The target was a HAD family hydrolase from Candidatus Competibacteraceae.

Target sequence: MDLVIFDCDGVLVDSEILALRVLERELARLLPDIDAAPLLHNTAGISTADILTMVQQRTGQTLPPGAVPAIIAAIDRALDEQVEPIPGARAAIEQIPTLKAVASNSSLASVRRSVRRASLADYFGDRLFSAELVANPKPAPDLYRYAAERLGVEASRCLVIEDSVSGVRAARAAGMAVIGFTGASHTPADQPQRLRDVGAAVVLNRMDTLPAWVNGWPSAA

Starting nanobody, numbered sequentially along the chain: QVQLVESGGGLVQAGGSLRLSCTASGRSVSDLIVAWFRQAPGKERDRVSAILWDGFIIWYHDSVKGRFTISRDNAKNTVYLQMNSLKPEDTAVYYCAAVDTREVDDPKVQTYWGQGTQVTVSS

The predicted pose of the binder on its target:
Amino acid sequence: MDLVIFDCDGVLVDSEILALRVLERELARLLPDIDAAPLLHNTAGISTADILTMVQQRTGQTLPPGAVPAIIAAIDRALDEQVEPIPGARAAIEQIPTLKAVASNSSLASVRRSVRRASLADYFGDRLFSAELVANPKPAPDLYRYAAERLGVEASRCLVIEDSVSGVRAARAAGMAVIGFTGASHTPADQPQRLRDVGAAVVLNRMDTLPAWVNGWPSAA
Amino acid sequence: QVQLVESGGGLVQAGGSLRLSCTASGRSVSDLIVAWFRQAPGKERDRVSAILWDGFIIWYHDSVKGRFTISRDNAKNTVYLQMNSLKPEDTAVYYCAAVDTREVDDPKVQTYWGQGTQVTVSS
């Protein structure tokens, strides 16, 4: 493999657990008669806006005007200030000599802040790619194809590290091999099988195992 | 524990064909990454071809592209290497090797090797 492309959220940074904590806090403040925590179970991969629509529908409660944009902004601030790296991500990346890039449905600004926040900027440089740069986000192949084209690497020589069904589908549609990762907080119990079902080569739940799979990928030894 | 048995080697004239088989036991080939390696006398072992468990990613060494084809038969639990247009330079012991994609808890990846099968290509 000549290029390893990392998803950001759920692979490099543990952003989903932080976003859920902020969402719980804001819903407790804005809808104090509702216990929102049970409603937020199994919302992985659903946008904040769609989650808030679901909460209003199921509770019969209406959020105040402007609350949805304000909650999204609060999540963005928390990610900028508090996001933690996935345990072992930096150590694993240090052991992978292959050219590395990031590809994310998040904005380029958000990706850059997350990578810097996780102390990974030295390993990726300017090889940060956002769905803002392409016509169609994951699960469409556009983003992964764009990253490979910009770096001059054939898709068959790219390896993708992904935590989501949408991301695995995008990488496979782009003609790339995929290692699934399920070591982020609040990963659903059935996620390993879901990732394999859509084409993940192998599914790992710890970053300390990743270098052996990346570096040993079809080699003489 | 994965066990691999190669077969189909032999003596063939230059320009001829052989089909090597690698039959796995202890794990379905659908859960394995399988590769063919070869080692000529006095040379280091070289990777010839590889196939992922779903058959989607196939790799060939430049010296065999267009002549060799790797394939898989899940029902027979077997990976094949079809070798066409054979050259004297292809003379080697051919090994299959596998990595078990279900052995994910160990920091080191265990590689399982077959015993090898001799291919000899005469002028």

All structures and outcomes described here were computed, and none was measured in an experiment.

## Variant 1: T101P

The change T101P, in the binder's CDR3, gave a predicted loss against the starting design, which served as the first template. Thr101 had packed against Val202 in a target strand, whereas the proline variant could not be placed reliably on the target. Proline removes both a hydroxyl group and a backbone NH and restricts the chain, any of which may have mattered. The change was dropped.

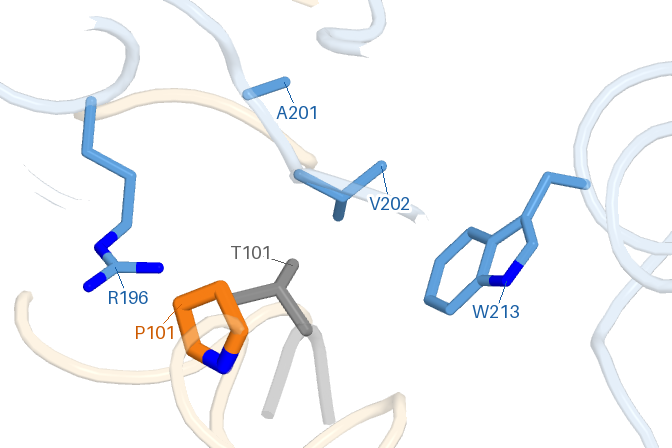
T101P beside target Arg196, Ala201, Val202 and Trp213, with the old side chain in gray, the new one in orange and target residues in blue. The close-ups each come from a single predicted structure, whose polar contacts are dashed; the text counts only contacts that most of the models share.

## Variant 2: T101Y

With T101Y, the modelled interaction again became weaker than in the template. Threonine's contact with target Val202 gave way to an uncertain binding mode. Tyrosine keeps a hydroxyl but carries it on a long aromatic side chain. Together with the proline result, this suggested a site suited to a small polar residue, and Thr101 stayed.

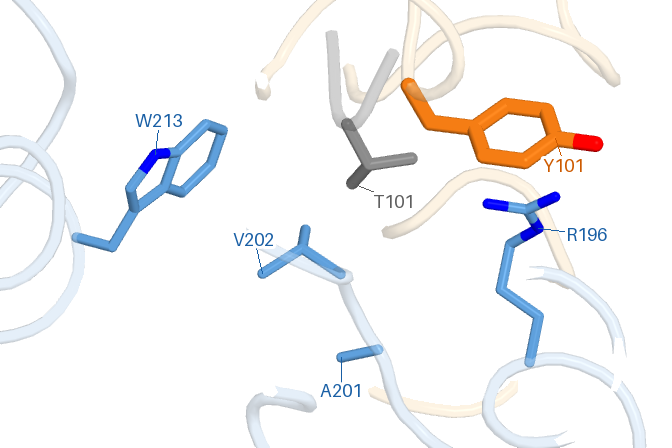
T101Y near target Arg196, Ala201, Val202 and Trp213.

## Variant 3: V109Y

V109Y, further along CDR3, produced a predicted loss. Val109 had rested against target Ala212 and the helix residue Trp213, but the tyrosine variant had no dependable placement. A compact aliphatic group probably fitted this surface better than a large ring, and valine was retained.

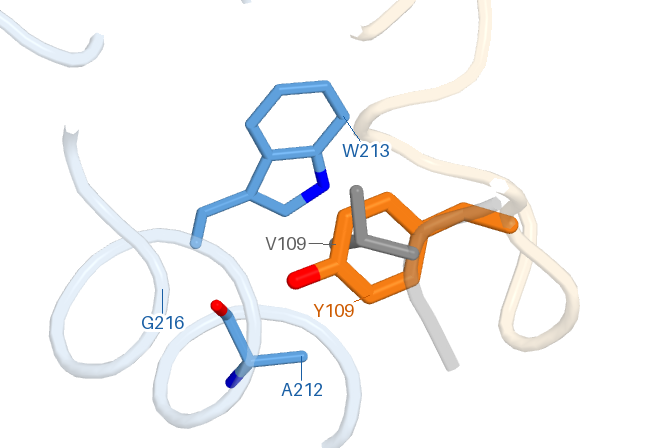
V109Y, overlaid on the template's pose, with target Ala212, Trp213 and Gly216.

## Variant 4: V104P

The CDR3 change V104P brought a large predicted gain. Val104 had packed only on target Leu204. Pro104 kept that contact, extended it to Val202 and Trp213, and formed a hydrogen bond to Trp213 through its backbone. Its compact ring probably suited this hydrophobic patch between strand and helix, and may also have steadied the loop.

The whole binder shifted as well. Its Phe56 reached target Met176 and Ala177, and its Ile58 met Trp217. In exchange, Ile33 and Leu52 left Trp217, and Asp31 lost its salt bridge to target Arg196. The benefit may therefore have owed something to the new orientation. This variant became the template.

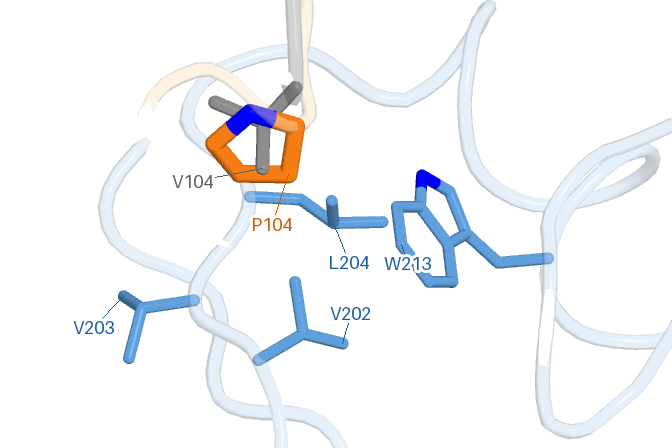
V104P with target Val202, Val203, Leu204 and Trp213.

## Variant 5: P104Q

P104Q made the modelled interaction much weaker. Gln104 packed on target Val203 and hydrogen-bonded to its backbone, but gave up proline's contacts with Val202, Leu204 and Trp213. The neighboring binder residue, Asp105, also lost its hold on Leu204 and Asn205. A new hydrogen bond from a flexible polar side chain apparently could not replace close hydrophobic packing, so the template was unchanged.

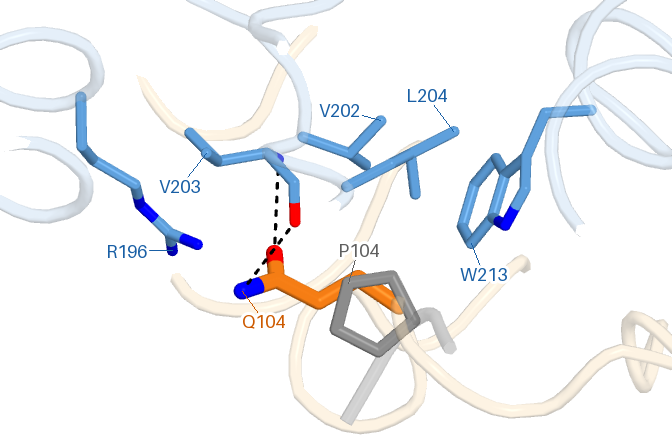
P104Q among target Arg196, Val202, Val203, Leu204 and Trp213.

## Variant 6: P104I

A large predicted loss followed P104I. Where proline had fitted against target Val202, Leu204 and Trp213, isoleucine left the complex without a well-defined arrangement. Valine, isoleucine and glutamine had now all fared worse than proline, which pointed to ring shape or backbone restraint as a requirement beyond simple hydrophobicity. Pro104 remained.

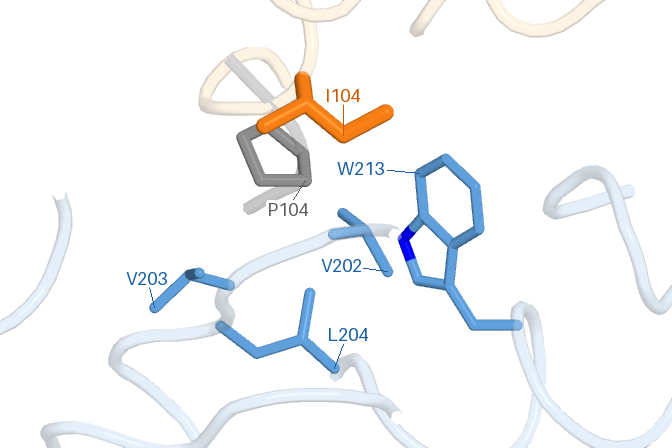
P104I, superimposed on the template's pose, with target Val202, Val203, Leu204 and Trp213.

## Variant 7: F56L and D100S

Combining F56L in CDR2 with D100S in CDR3 greatly weakened the modelled interaction. Phe56 had lain across target Arg172, Gly175, Met176 and Ala177, while Asp100 had only grazed Trp213. No reliable complex emerged for the variant. Losing the broad aromatic face was a plausible cause, but Asp100 might have helped shape its loop, and the effects could not be separated. Neither change was kept.

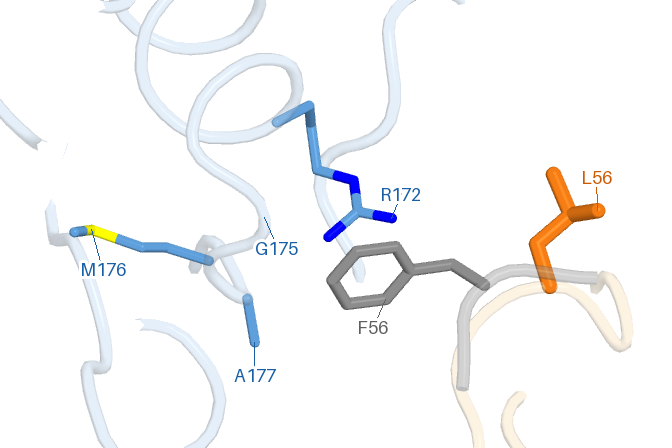
F56L beside target Arg172, Gly175, Met176 and Ala177.

## Variant 8: F56W

F56W left the predicted interaction essentially unchanged. Trp56 covered the same target residues as phenylalanine, namely Arg172, Gly175, Met176 and Ala177, suggesting that either flat ring could serve there.

Elsewhere, binder Ile33 replaced Ile58 against target Trp217, and Thr111 met Ser219. Binder Trp53 traded packing on Ala201 for a hydrogen bond to its backbone, and Asp105 stopped packing on Arg206. With no net advantage, the template kept Phe56.

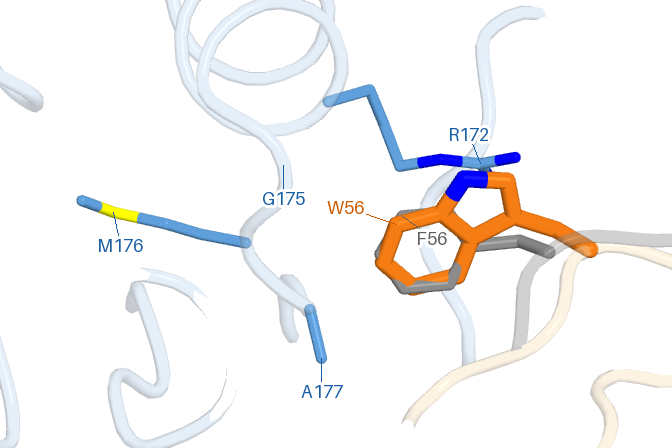
F56W with target Arg172, Gly175, Met176 and Ala177.

## Variant 9: D31L and D54N

The pairing of D31L in CDR1 and D54N in CDR2 led to a large predicted loss. Asp31 had no persistent target contact in the template, but Asp54 formed a salt bridge with Arg172 on a target helix. The variant's position on the target was uncertain. Asparagine preserves aspartate's size without its charge, making the salt bridge the likelier explanation, although a contribution from Leu31 could not be excluded. Both changes were discarded.

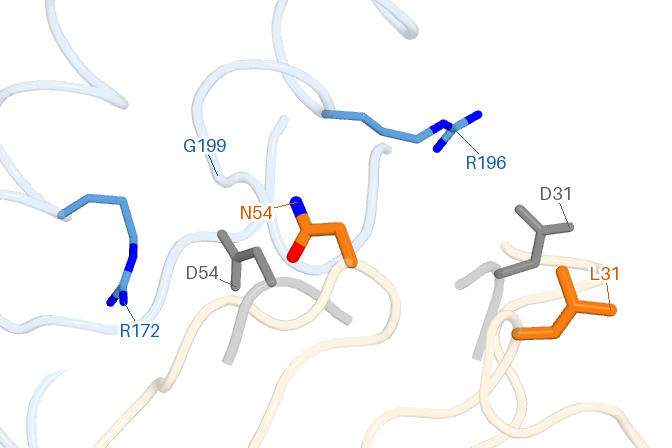
D54N and D31L with target Arg172, Arg196 and Gly199.

## Variant 10: D105T

The modelled interaction weakened with D105T in CDR3. Asp105 had packed along target Leu204, Asn205 and Arg206, hydrogen-bonding to the backbone of Asn205 and Arg206 and to Thr209. Thr105 merely brushed Arg206 and Thr209, and the adjacent Pro104 lost its hydrogen bond to Trp213.

New packing of binder Ile33, Phe37 and Arg47 on target Trp217, Ser219 and Pro218, respectively, did not compensate. Threonine's short, branched side chain probably could not reach the same polar partners, and it was not adopted.

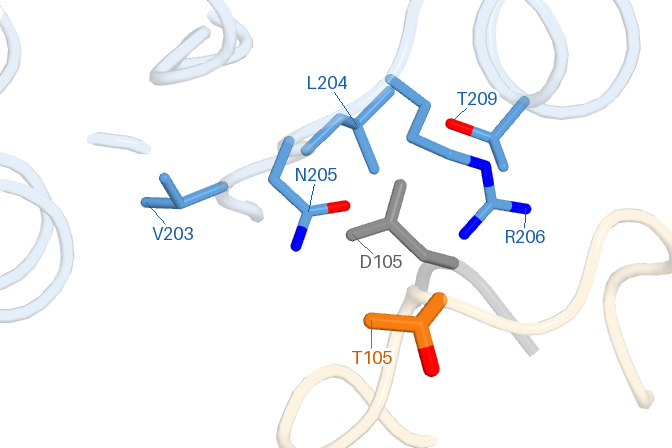
D105T alongside target Val203, Leu204, Asn205, Arg206 and Thr209.

## Variant 11: I33F

I33F, in CDR1, resulted in a large predicted loss. Ile33 had packed on target Pro218, and Phe33 reached Trp213 as well. However, binder Pro104 lost its packing on Trp213 and picked up Val203, while Val99 and Asp105 lost packing on Ser219 and Arg206, respectively. Binder Arg47 gained contact with Pro218.

The larger ring seemed to compete with CDR3 for Trp213, adding a local contact at the expense of a more valuable one. The template retained Ile33.

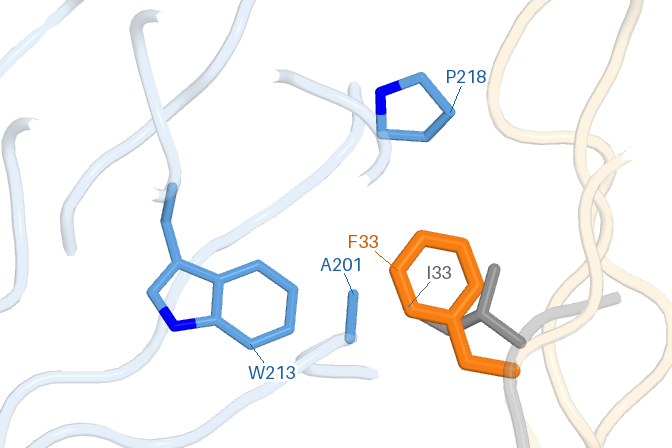
I33F near target Ala201, Trp213 and Pro218.

## Variant 12: D31Y and T101E

With D31Y and T101E together, the modelled interaction became far weaker. Asp31 had lacked a stable target partner, whereas Thr101 in this template hydrogen-bonded to Arg196 and packed on Val202. Although glutamate could in principle pair with that arginine, the variant found no convincing placement. This agreed with a preference for a small residue at position 101, but Tyr31 may have shared responsibility. Neither change went forward.

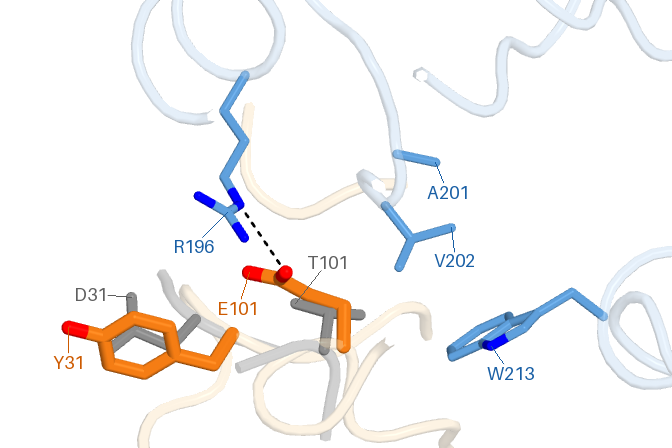
T101E and D31Y with target Arg196, Ala201, Val202 and Trp213.

## Variant 13: W59Q and D105Q

W59Q in CDR2, combined with D105Q, caused a large predicted loss. Trp59 had packed on target Pro218, and Asp105 had made hydrogen bonds to Asn205, Arg206 and Thr209. The variant could not be positioned with confidence. Removing an aromatic partner for proline and lengthening the side chain at position 105 were both possible causes, and the template stayed as it was.

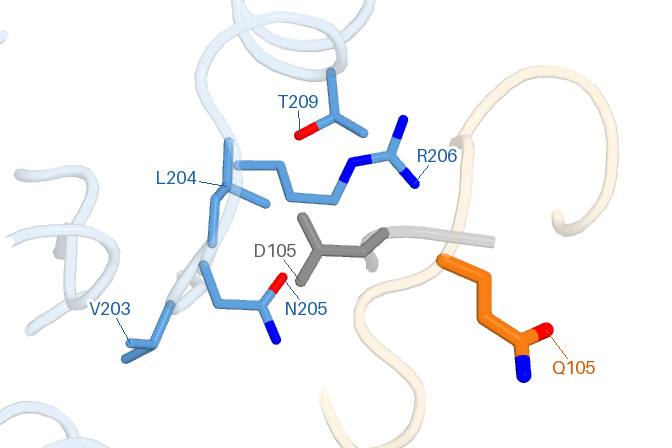
D105Q beside target Val203, Leu204, Asn205, Arg206 and Thr209.

## Variant 14: D54I

On its own, D54I sharply weakened the modelled interaction. Isoleucine could not reproduce the salt bridge from Asp54 to target Arg172, and no settled binding mode was found. This isolated the importance of position 54 and, like the earlier variant containing D54N, was consistent with a need for negative charge there. Asp54 was kept.

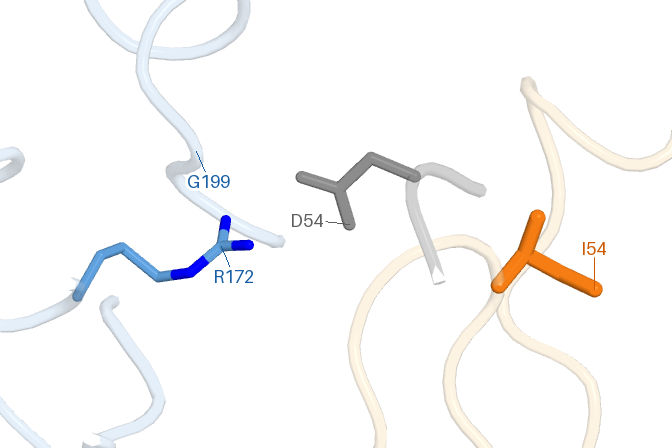
D54I, laid over the template's pose, with target Arg172 and Gly199.

## Variant 15: D105N

D105N yielded a predicted gain. Like aspartate, Asn105 packed on target Leu204 and Asn205 and hydrogen-bonded to the Asn205 backbone. It gave up the contacts with Arg206 and Thr209 but added a hydrogen bond to the backbone of Val203. Elsewhere, binder Ile33 met target Trp217, and Trp53 bonded to the Ala201 backbone.

Asparagine has aspartate's reach but can donate as well as accept hydrogen bonds, which probably suited the backbone groups along this strand and loop. The variant became the template.

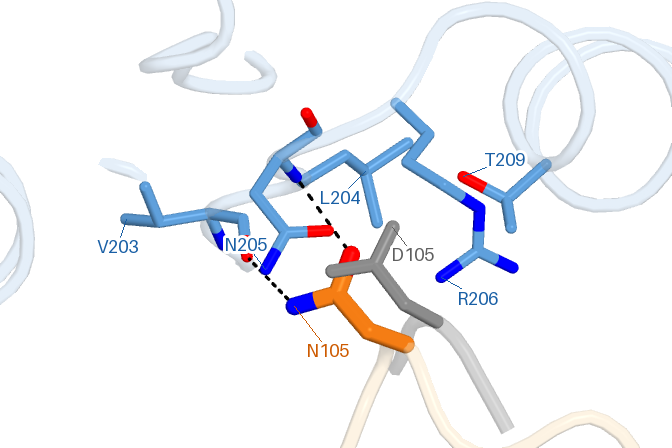
D105N with target Val203, Leu204, Asn205, Arg206 and Thr209.

## Variant 16: I57V and V99I

The modelled interaction grew stronger with I57V in CDR2 and V99I in CDR3. Position 57 had no lasting target contact before or after. Val99 had packed on target Trp213, whereas Ile99 only skimmed Ser219.

Around them, binder Asp31 gained a backbone hydrogen bond to target Arg196, Ile33 moved from Trp217 to Ala201, and Arg47 packed on Trp217. The hydrogen bonds from Trp53 to Ala201 and from Asn105 to Val203 disappeared. These contacts did not clearly explain the gain, and neither change could be credited alone. Both were carried forward.

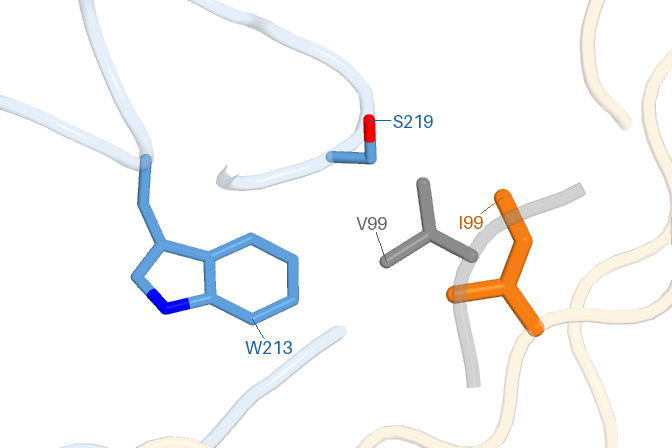
V99I with target Trp213 and Ser219.

## The resulting design

The best design overall carried I57V, V99I, V104P and D105N. It had a confidently modelled interface and showed a large predicted gain over the starting nanobody.

Final sequence: QVQLVESGGGLVQAGGSLRLSCTASGRSVSDLIVAWFRQAPGKERDRVSAILWDGFVIWYHDSVKGRFTISRDNAKNTVYLQMNSLKPEDTAVYYCAAIDTREPNDPKVQTYWGQGTQVTVSS

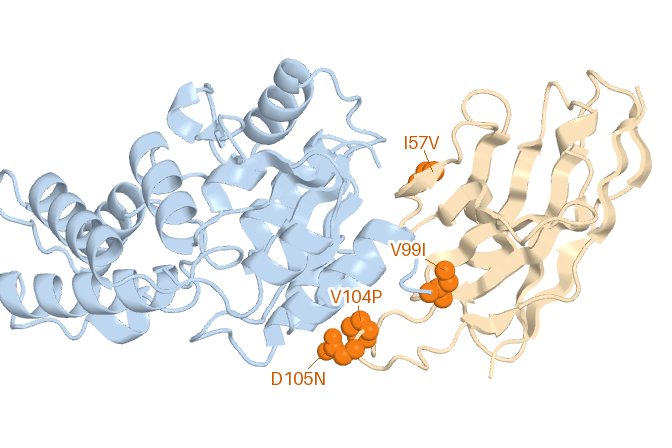
The whole final complex, with the target in pale blue, the binder in pale orange and side chains that differ from the start as orange spheres.

## What the predictions favored

In CDR3, the predictions favored proline at position 104, against the target's hydrophobic Val202, Leu204 and Trp213. Beside it, they preferred asparagine at 105, which in the final design hydrogen-bonded to target Asn205 and Thr209. A small polar threonine at 101 linked target Arg196, Ala201, Val202 and Trp213.

In CDR2, they favored aspartate at 54 opposite target Arg172, and accepted either phenylalanine or tryptophan at 56 across Arg172, Gly175, Met176 and Ala177. Binder Arg47, Ala50, Ile58 and Trp59 gathered around target Trp217 and Pro218, while framework Asp62 and Lys65 formed salt bridges with target Arg157 and Glu154, respectively. None of these supporting positions was tested alone.

The predictions disfavored large aromatic replacements at binder positions 33, 101 and 109, proline at 101, threonine at 105, and loss of the charge at 54 or the proline at 104. Compact side chains that preserved the CDR3 fit around target Trp213 were preferred to extra contacts that disturbed it.